# Shaping a minibinder for a plasmid stabilization protein

The target is a plasmid stabilization system protein from Flavobacteriaceae, or possibly one domain of it. The site spans two helices, their connecting loop and a nearby strand, mixing hydrophobic side chains with charged ones.

Target sequence: MNVIWTPTAELSFVKELDKISKKWSINEIIDFINLVDDFVKKLELGLIEGKGSPKTNLRSFVISKQTTLYFDVFEDTQTIELLLFWNNKDNPKELKEFLNI

Starting binder, 92 residues: DISKFGIKLLQLLQKFPKIFKKYANFSDDDKEEIFELFIKIFKRAAPNTDDDDEVFDLFKLFIKRMARLFGDDDDLADIFFDIFDDFDDDDD

Here is the predicted structure of the unmutated complex.
Amino acid sequence: MNVIWTPTAELSFVKELDKISKKWSINEIIDFINLVDDFVKKLELGLIEGKGSPKTNLRSFVISKQTTLYFDVFEDTQTIELLLFWNNKDNPKELKEFLNI
Amino acid sequence: DISKFGIKLLQLLQKFPKIFKKYANFSDDDKEEIFELFIKIFKRAAPNTDDDDEVFDLFKLFIKRMARLFGDDDDLADIFFDIFDDFDDDDD
């Protein structure tokens, strides 16, 4: 499957890195980047599906204790579109706005 | 004290907006914000370690992500290696 990063996904990912860099060392920043890259590779290979609904293309996966990834799956084009790296401590009302739902 | 190697890499990162604009479709305020966040993260992380290999690893990961955001990885890799070679020549 082809994985495409939306600008919102890239920005939210880097905002998660910013939060890590405030409390943790460079190793934890590198570890999080590698963790996400490994997850994206598993999506490309079709090894993980995430949690979703039969009525939508939207899926989610808990990446870490504090971060959930939201993504769309388009089976017709064999494409996964990364939408948002969400911090689980943030206001869920904002989540609906970012996901346009 | 602050790593001299990390300072040199930060200076290199700050040159990249011009270069990336030449080779990437840099037309989005989100892309500019992402770049500024990478600079901020690097400025915060690089001084907190003595290990230049870790600083360079983070730098490479940031460059790889900027390449995806702004253009093709192949062109950016060539540009990065050319700039990095010039960076090493400043020893004298």

Every structure and binding effect here is computed, and none is measured. The binder meets the target mainly through helices 2 and 3. Each candidate is compared with the parent sequence, the best design so far. Target residues are labelled as such, and all others are the binder's.

## Candidate 1

Problem: With Phe38 to Ile and Arg44 to Ala, does the binder hold the target less or more avidly?

Solution: Far less avidly, the prediction says, so both are dropped. On helix 2, Phe38 rests against target Val14, while Arg44 forms a salt bridge with target Asp18, hydrogen-bonds to target Ser21 and touches target Lys22. The candidate has no reliable binding pose. Losing the ring, the positive charge or both could be responsible.

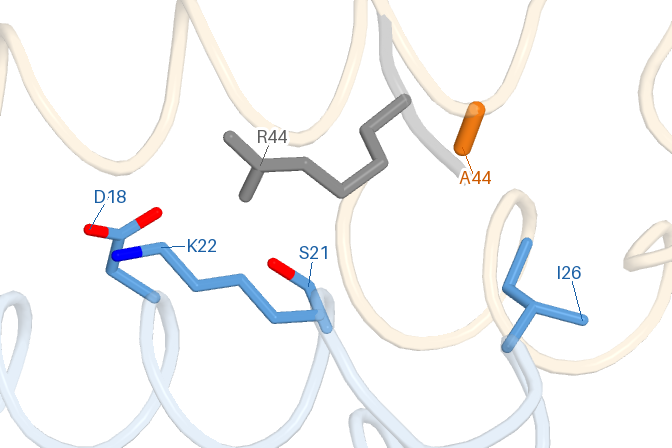
Arg44 to Ala overlaid on the parent's pose, with the old side chain gray, the new one orange and target Asp18, Ser21, Lys22 and Ile26 blue. Throughout, dashed lines are the polar contacts of just the one model drawn; a bond that most other predictions lack is treated as absent in the text.

## Candidate 2

Problem: Would Leu12 to Val be worth keeping?

Solution: Yes, predicted binding improves, and this becomes the parent sequence. Neither side chain at this helix 1 position steadily touches the target, but Phe62 on helix 3 now meets target Ile33. The smaller valine may let the binder's helices settle differently.

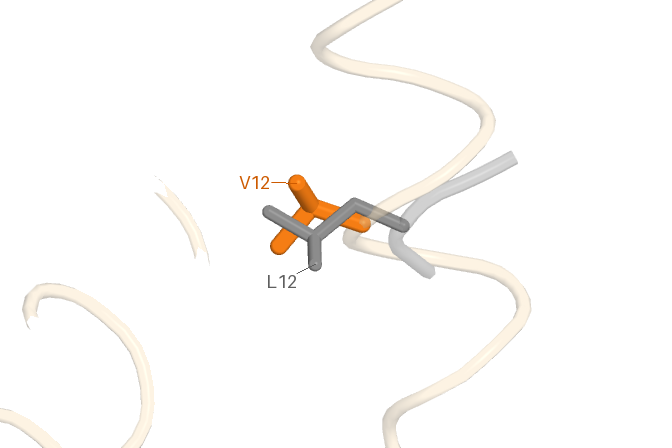
Leu12 to Val, with no target residue near enough to draw.

## Candidate 3

Problem: What should we expect Glu33 to Asp and Ile34 to Val to do to binding?

Solution: Probably weaken it greatly, so the parent sequence stays. Both helix 2 side chains lose a carbon. Val34 preserves contact with target Glu10 and Leu11, but Asp33 only grazes target Leu11, which Glu33 lies against. Phe62 also loses target Ile33. Shorter reach at position 33 is a plausible cause, though not isolated.

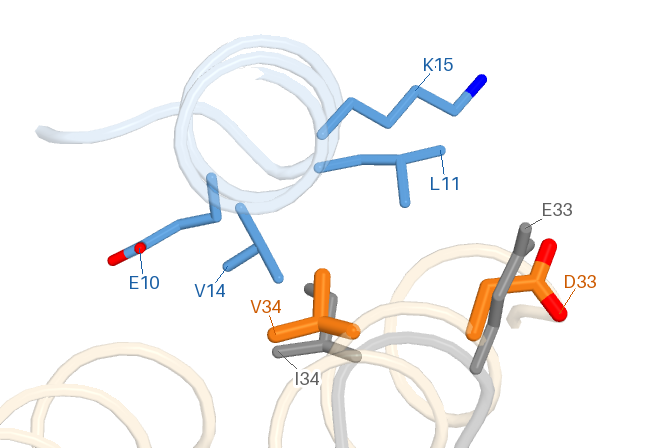
Ile34 to Val and Glu33 to Asp beside target Glu10, Leu11, Val14 and Lys15.

## Candidate 4

Problem: How do Val55 to Ala, Phe62 to Trp and Leu69 to Tyr affect recognition of the target?

Solution: Predicted recognition suffers badly, and none is kept. Along the parent's helix 3, Val55 brushes target Ile26, Phe62 meets target Ile33 and Leu69 meets target Glu10. The candidate cannot be placed confidently. Two larger aromatics might crowd the interface, or alanine might leave a gap.

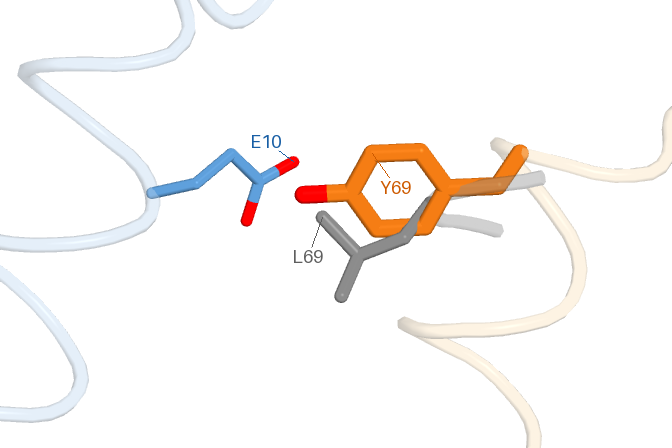
Leu69 to Tyr overlaid on the parent's pose, beside target Glu10.

## Candidate 5

Problem: Plainly, do Glu33 to Ser, Leu58 to Val and Arg68 to Leu help or harm?

Solution: They sharply harm predicted binding and are discarded. In the parent sequence, Glu33 touches target Leu11, Leu58 sits against target Ile26 and Ile30, and Arg68 lies on target Trp5 while pairing with target Glu10. All three replacements are shorter and may lack the reach, but no dependable pose shows which matters.

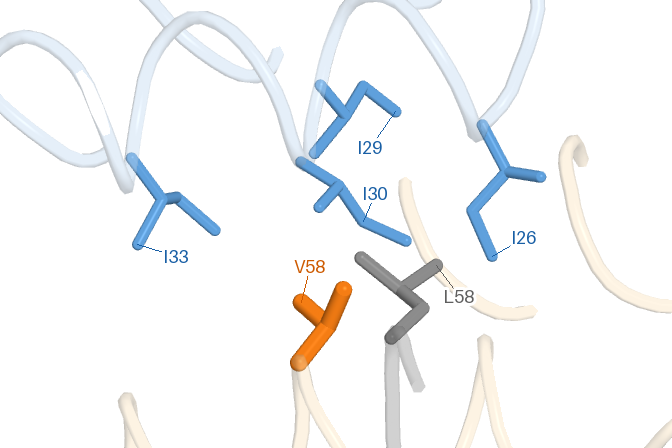
Leu58 to Val among target Ile26, Ile29, Ile30 and Ile33.

## Candidate 6

Problem: Do Lys40 to Thr, Phe62 to Val and Arg65 to Lys weaken the interaction?

Solution: Yes, severely in the model, so the parent sequence stands. There, Lys40 pairs with target Asp18, Phe62 contacts target Ile33, and Arg65 rests on target Trp5 and Phe13 while pairing with target Asp37. The candidate's placement is uncertain. Removing a charge at 40 or hydrophobic bulk at 62 may contribute.

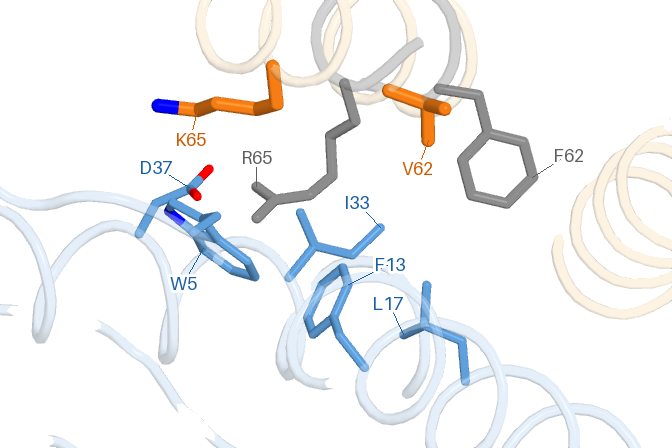
Arg65 to Lys and Phe62 to Val overlaid on the parent's pose, near target Trp5, Phe13, Ile33 and Asp37.

## Candidate 7

Problem: Does a candidate with Phe38 to Tyr, Ala45 to Gln and Val55 to Leu bind less or more avidly?

Solution: More avidly, by prediction, and all three join the parent sequence. Tyr38 retains target Val14, and Leu55 still only brushes target Ile26. Where Ala45 simply touches target Ile26, Gln45 reaches from helix 2 to hydrogen-bond with the backbone of target Ser21 and Ile26 and lean on target Ile29. An amide both donates and accepts hydrogen bonds, which suits exposed backbone, though the gain cannot be assigned to one mutation.

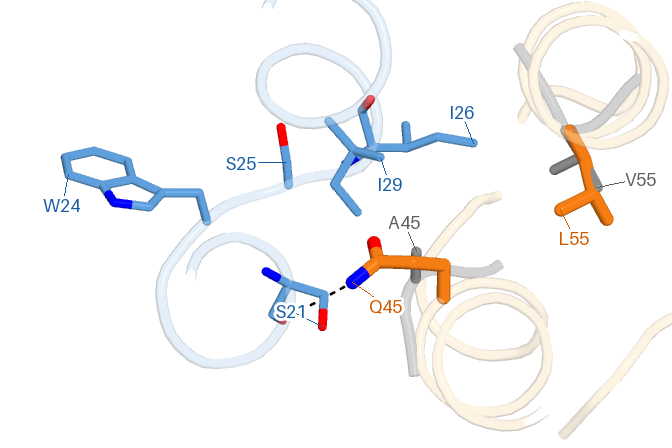
Ala45 to Gln and Val55 to Leu near target Ser21, Trp24, Ser25, Ile26 and Ile29.

## Candidate 8

Problem: If Glu33 to Leu and Leu58 to Tyr were adopted, would they be worth keeping?

Solution: No, predicted binding declines steeply, with no convincing pose. The parent's Leu58 nestles among target Ile26, Ile29 and Ile30, where a bulky, polar-tipped tyrosine may fit poorly. Replacing Glu33, which touches target Leu11, also removes a charge, so the cause remains ambiguous.

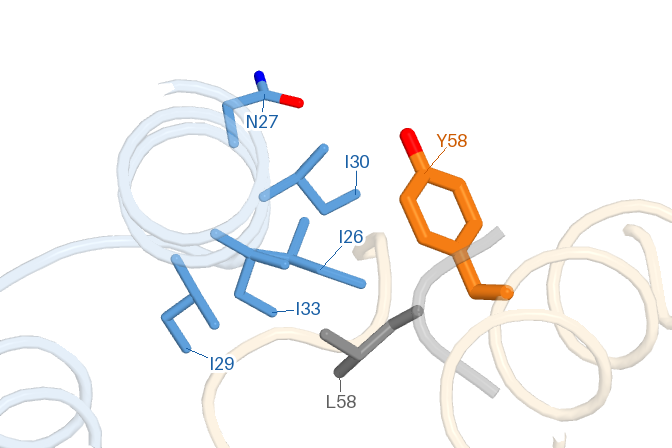
Leu58 to Tyr overlaid on the parent's pose, among target Ile26, Ile29, Ile30 and Ile33.

## Candidate 9

Problem: What, if anything, would Leu37 to His and Tyr38 to Lys do to binding strength?

Solution: They are expected to weaken it greatly, and neither is retained. Both original helix 2 residues cover target Val14. The candidate has no trustworthy pose, plausibly because polar histidine and charged lysine are costly to bury against a hydrophobic patch.

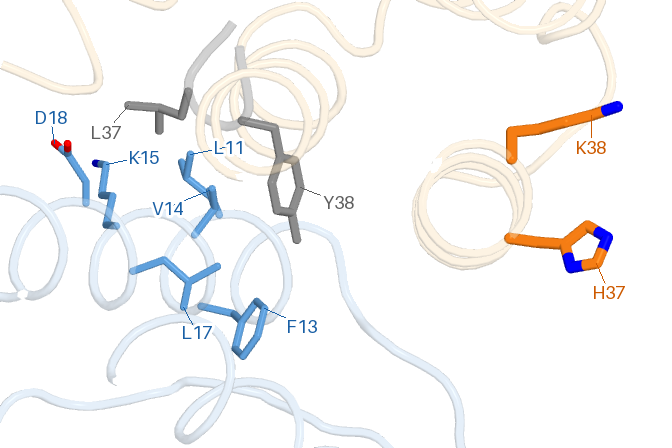
Leu37 to His and Tyr38 to Lys overlaid on the parent's pose, near target Leu11, Val14 and Leu17.

## Candidate 10

Problem: What effect do Asp30 to Ile and Thr49 to Tyr have on recognition?

Solution: Modelled recognition suffers, so both are left behind. On helix 2, Asp30 only skims target Pro7, whereas Ile30 settles against target Pro7 and Leu11. In the loop, Tyr49 touches target Ile26 just as threonine does. These contacts do not explain the decline.

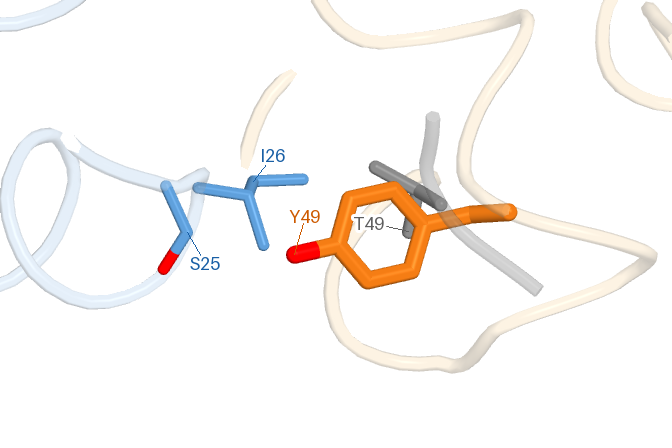
Thr49 to Tyr beside target Ser25 and Ile26.

## Candidate 11

Problem: Does Arg44 to His help or harm binding?

Solution: It harms predicted binding greatly, leaving no reliable pose, so Arg44 stays. This lone mutation shows that position 44 matters. Histidine is shorter and mostly neutral, which probably makes it a poor substitute for a long, positive side chain running past target Ser21 and Lys22 to acidic target Asp18.

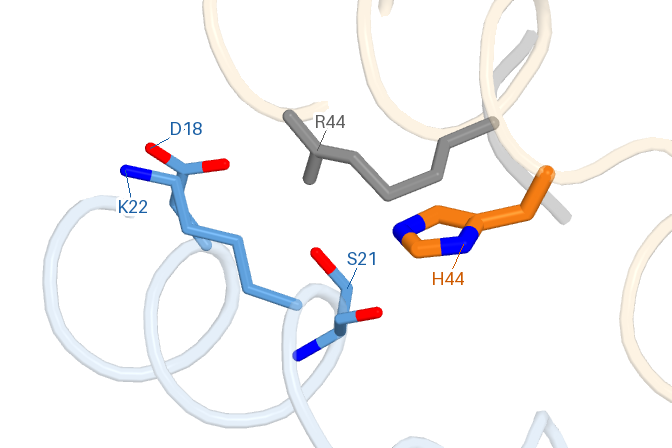
Arg44 to His overlaid on the parent's pose, beside target Asp18, Ser21 and Lys22.

## Candidate 12

Problem: Do Leu55 to Val and Arg68 to Ile weaken the interaction?

Solution: Yes, the computed interaction weakens, and the parent sequence remains. Position 55 still just brushes target Ile26, while Ile68 gives up arginine's contact with target Trp5 and salt bridge to target Glu10. Phe26 gains target Thr6, Pro7 and Glu10, but Ile34, Thr49 and Leu58 lose target Val14, Ile26 and Ile30, respectively. This suggests a shift in seating that either mutation could cause.

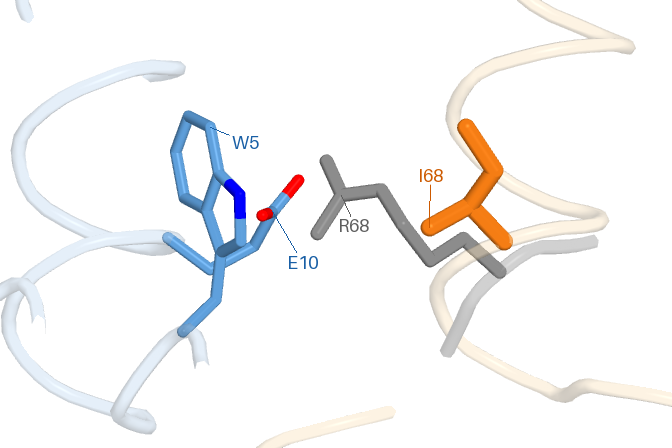
Arg68 to Ile beside target Trp5 and Glu10.

## Candidate 13

Problem: With Glu33 to Gln, Gln45 to Asp and Leu55 to Lys, is binding less or more avid?

Solution: Much less avid in the prediction, so none carries forward. The parent's Glu33 touches target Leu11, Gln45 bonds to target backbone and Leu55 grazes target Ile26. Aspartate cannot donate hydrogen bonds as glutamine does, and lysine adds charge near a hydrophobic surface. Without a credible pose, these remain possible explanations only.

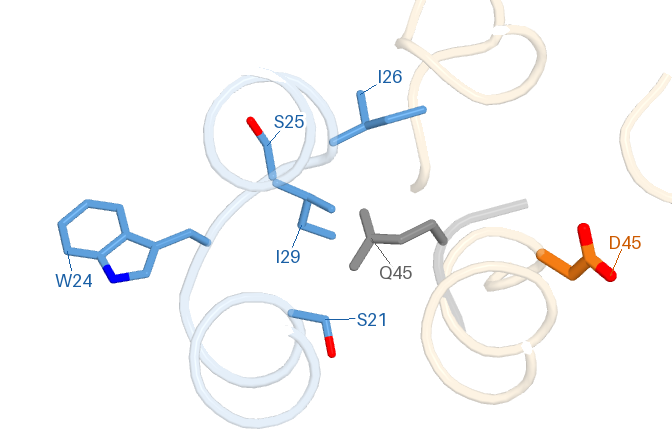
Gln45 to Asp overlaid on the parent's pose, near target Ser21, Trp24, Ile26 and Ile29.

## Candidate 14

Problem: Would Asp30 to Lys and Arg68 to Gln be worth adopting?

Solution: Not especially; predicted binding barely changes, and the parent sequence stays. Lys30 lies against target Pro7 and Leu11, improving on aspartate's glancing contact, while Gln68 loses target Trp5 and Glu10. Either the effects cancel or neither matters much.

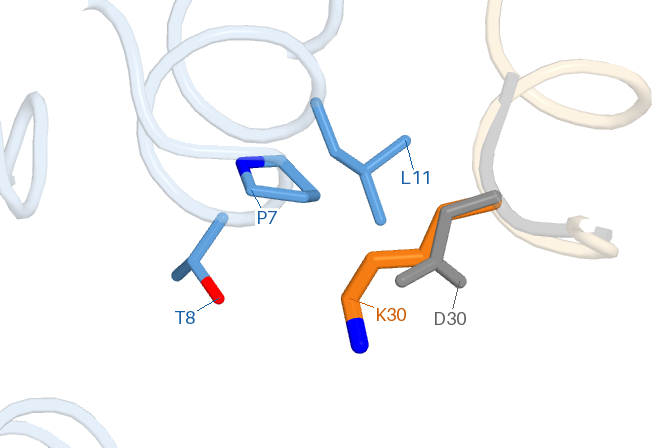
Asp30 to Lys beside target Pro7, Thr8 and Leu11.

## Candidate 15

Problem: What should we expect from Ile34 to Thr, Arg44 to Lys and Asp91 to Phe?

Solution: Probably nothing for binding, and they are not adopted. Thr34 keeps target Glu10 and Val14 but loses target Leu11. Position 91, in the tail, has no steady contact either way. Lys44 still touches target Ser21 but lacks arginine's salt bridge and hydrogen bond, while Gln45 gains a hydrogen bond to that serine. A long, positive side chain at 44 may matter more than its exact bonds.

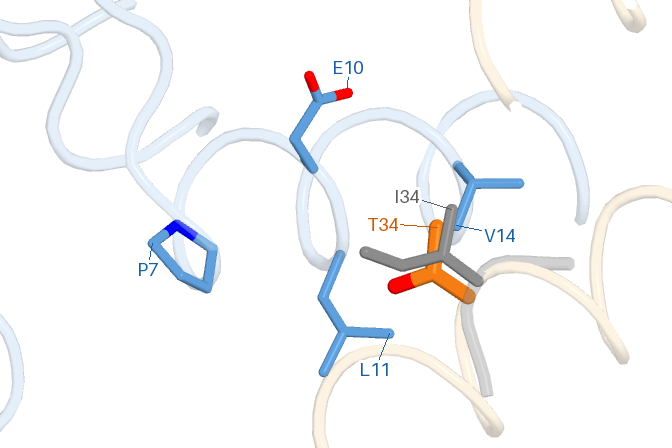
Ile34 to Thr beside target Pro7, Glu10, Leu11 and Val14.

## Candidate 16

Problem: How do Ser27 to Gly and Arg65 to Asn affect recognition?

Solution: Predicted recognition improves, and both are kept. Loop position 27 has no steady target contact before or after. Asn65 surrenders arginine's hold on target Trp5, Phe13 and Asp37, only grazing target Phe13 and Ile33. However, Lys64 takes over the salt bridge to target Asp37, and Tyr38 gains target Leu17. Less bulk at 65, a more flexible loop or both may allow a better fit.

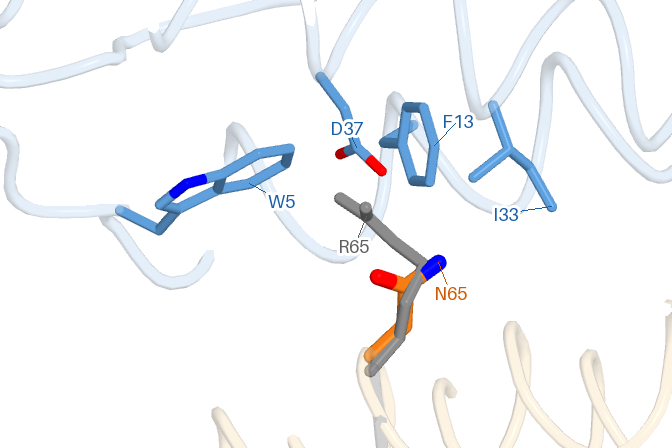
Arg65 to Asn near target Trp5, Phe13, Ile33 and Asp37.

## What this target wants

Candidate 16 is the best design, with a confidently modelled interface and far better predicted binding than the start. It carries Leu12 to Val, Ser27 to Gly, Phe38 to Tyr, Ala45 to Gln, Val55 to Leu and Arg65 to Asn.

Final sequence: DISKFGIKLLQVLQKFPKIFKKYANFGDDDKEEIFELYIKIFKRQAPNTDDDDELFDLFKLFIKNMARLFGDDDDLADIFFDIFDDFDDDDD

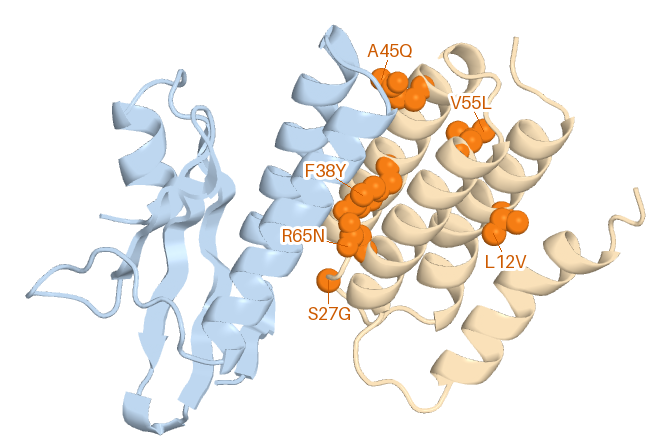
The final complex, with the target pale blue, the binder pale orange and side chains that differ from the start as orange spheres.

The predictions favor hydrophobic cover over two patches: Leu37, Tyr38 and Ile41 over target Val14 and Leu17, and Leu58, Leu61 and Phe62 over target Ile26, Ile29, Ile30 and Ile33. Around these, they favor arginine or lysine at 44 and a glutamine at 45 that reaches the backbone of target Ser21, Trp24 and Ile26. Lys40, Lys64 and Arg68 pair with target Asp18, Asp37 and Glu10, respectively, although the last pairing appears negotiable. Position 65 does not need a large side chain.

The clearest thing to avoid is histidine at 44. The predictions also disfavor candidates that replace Glu33, resize 58 or 62, put histidine and lysine at 37 and 38, or place aspartate at 45. Those warnings are less certain, because each comes from mutations made together.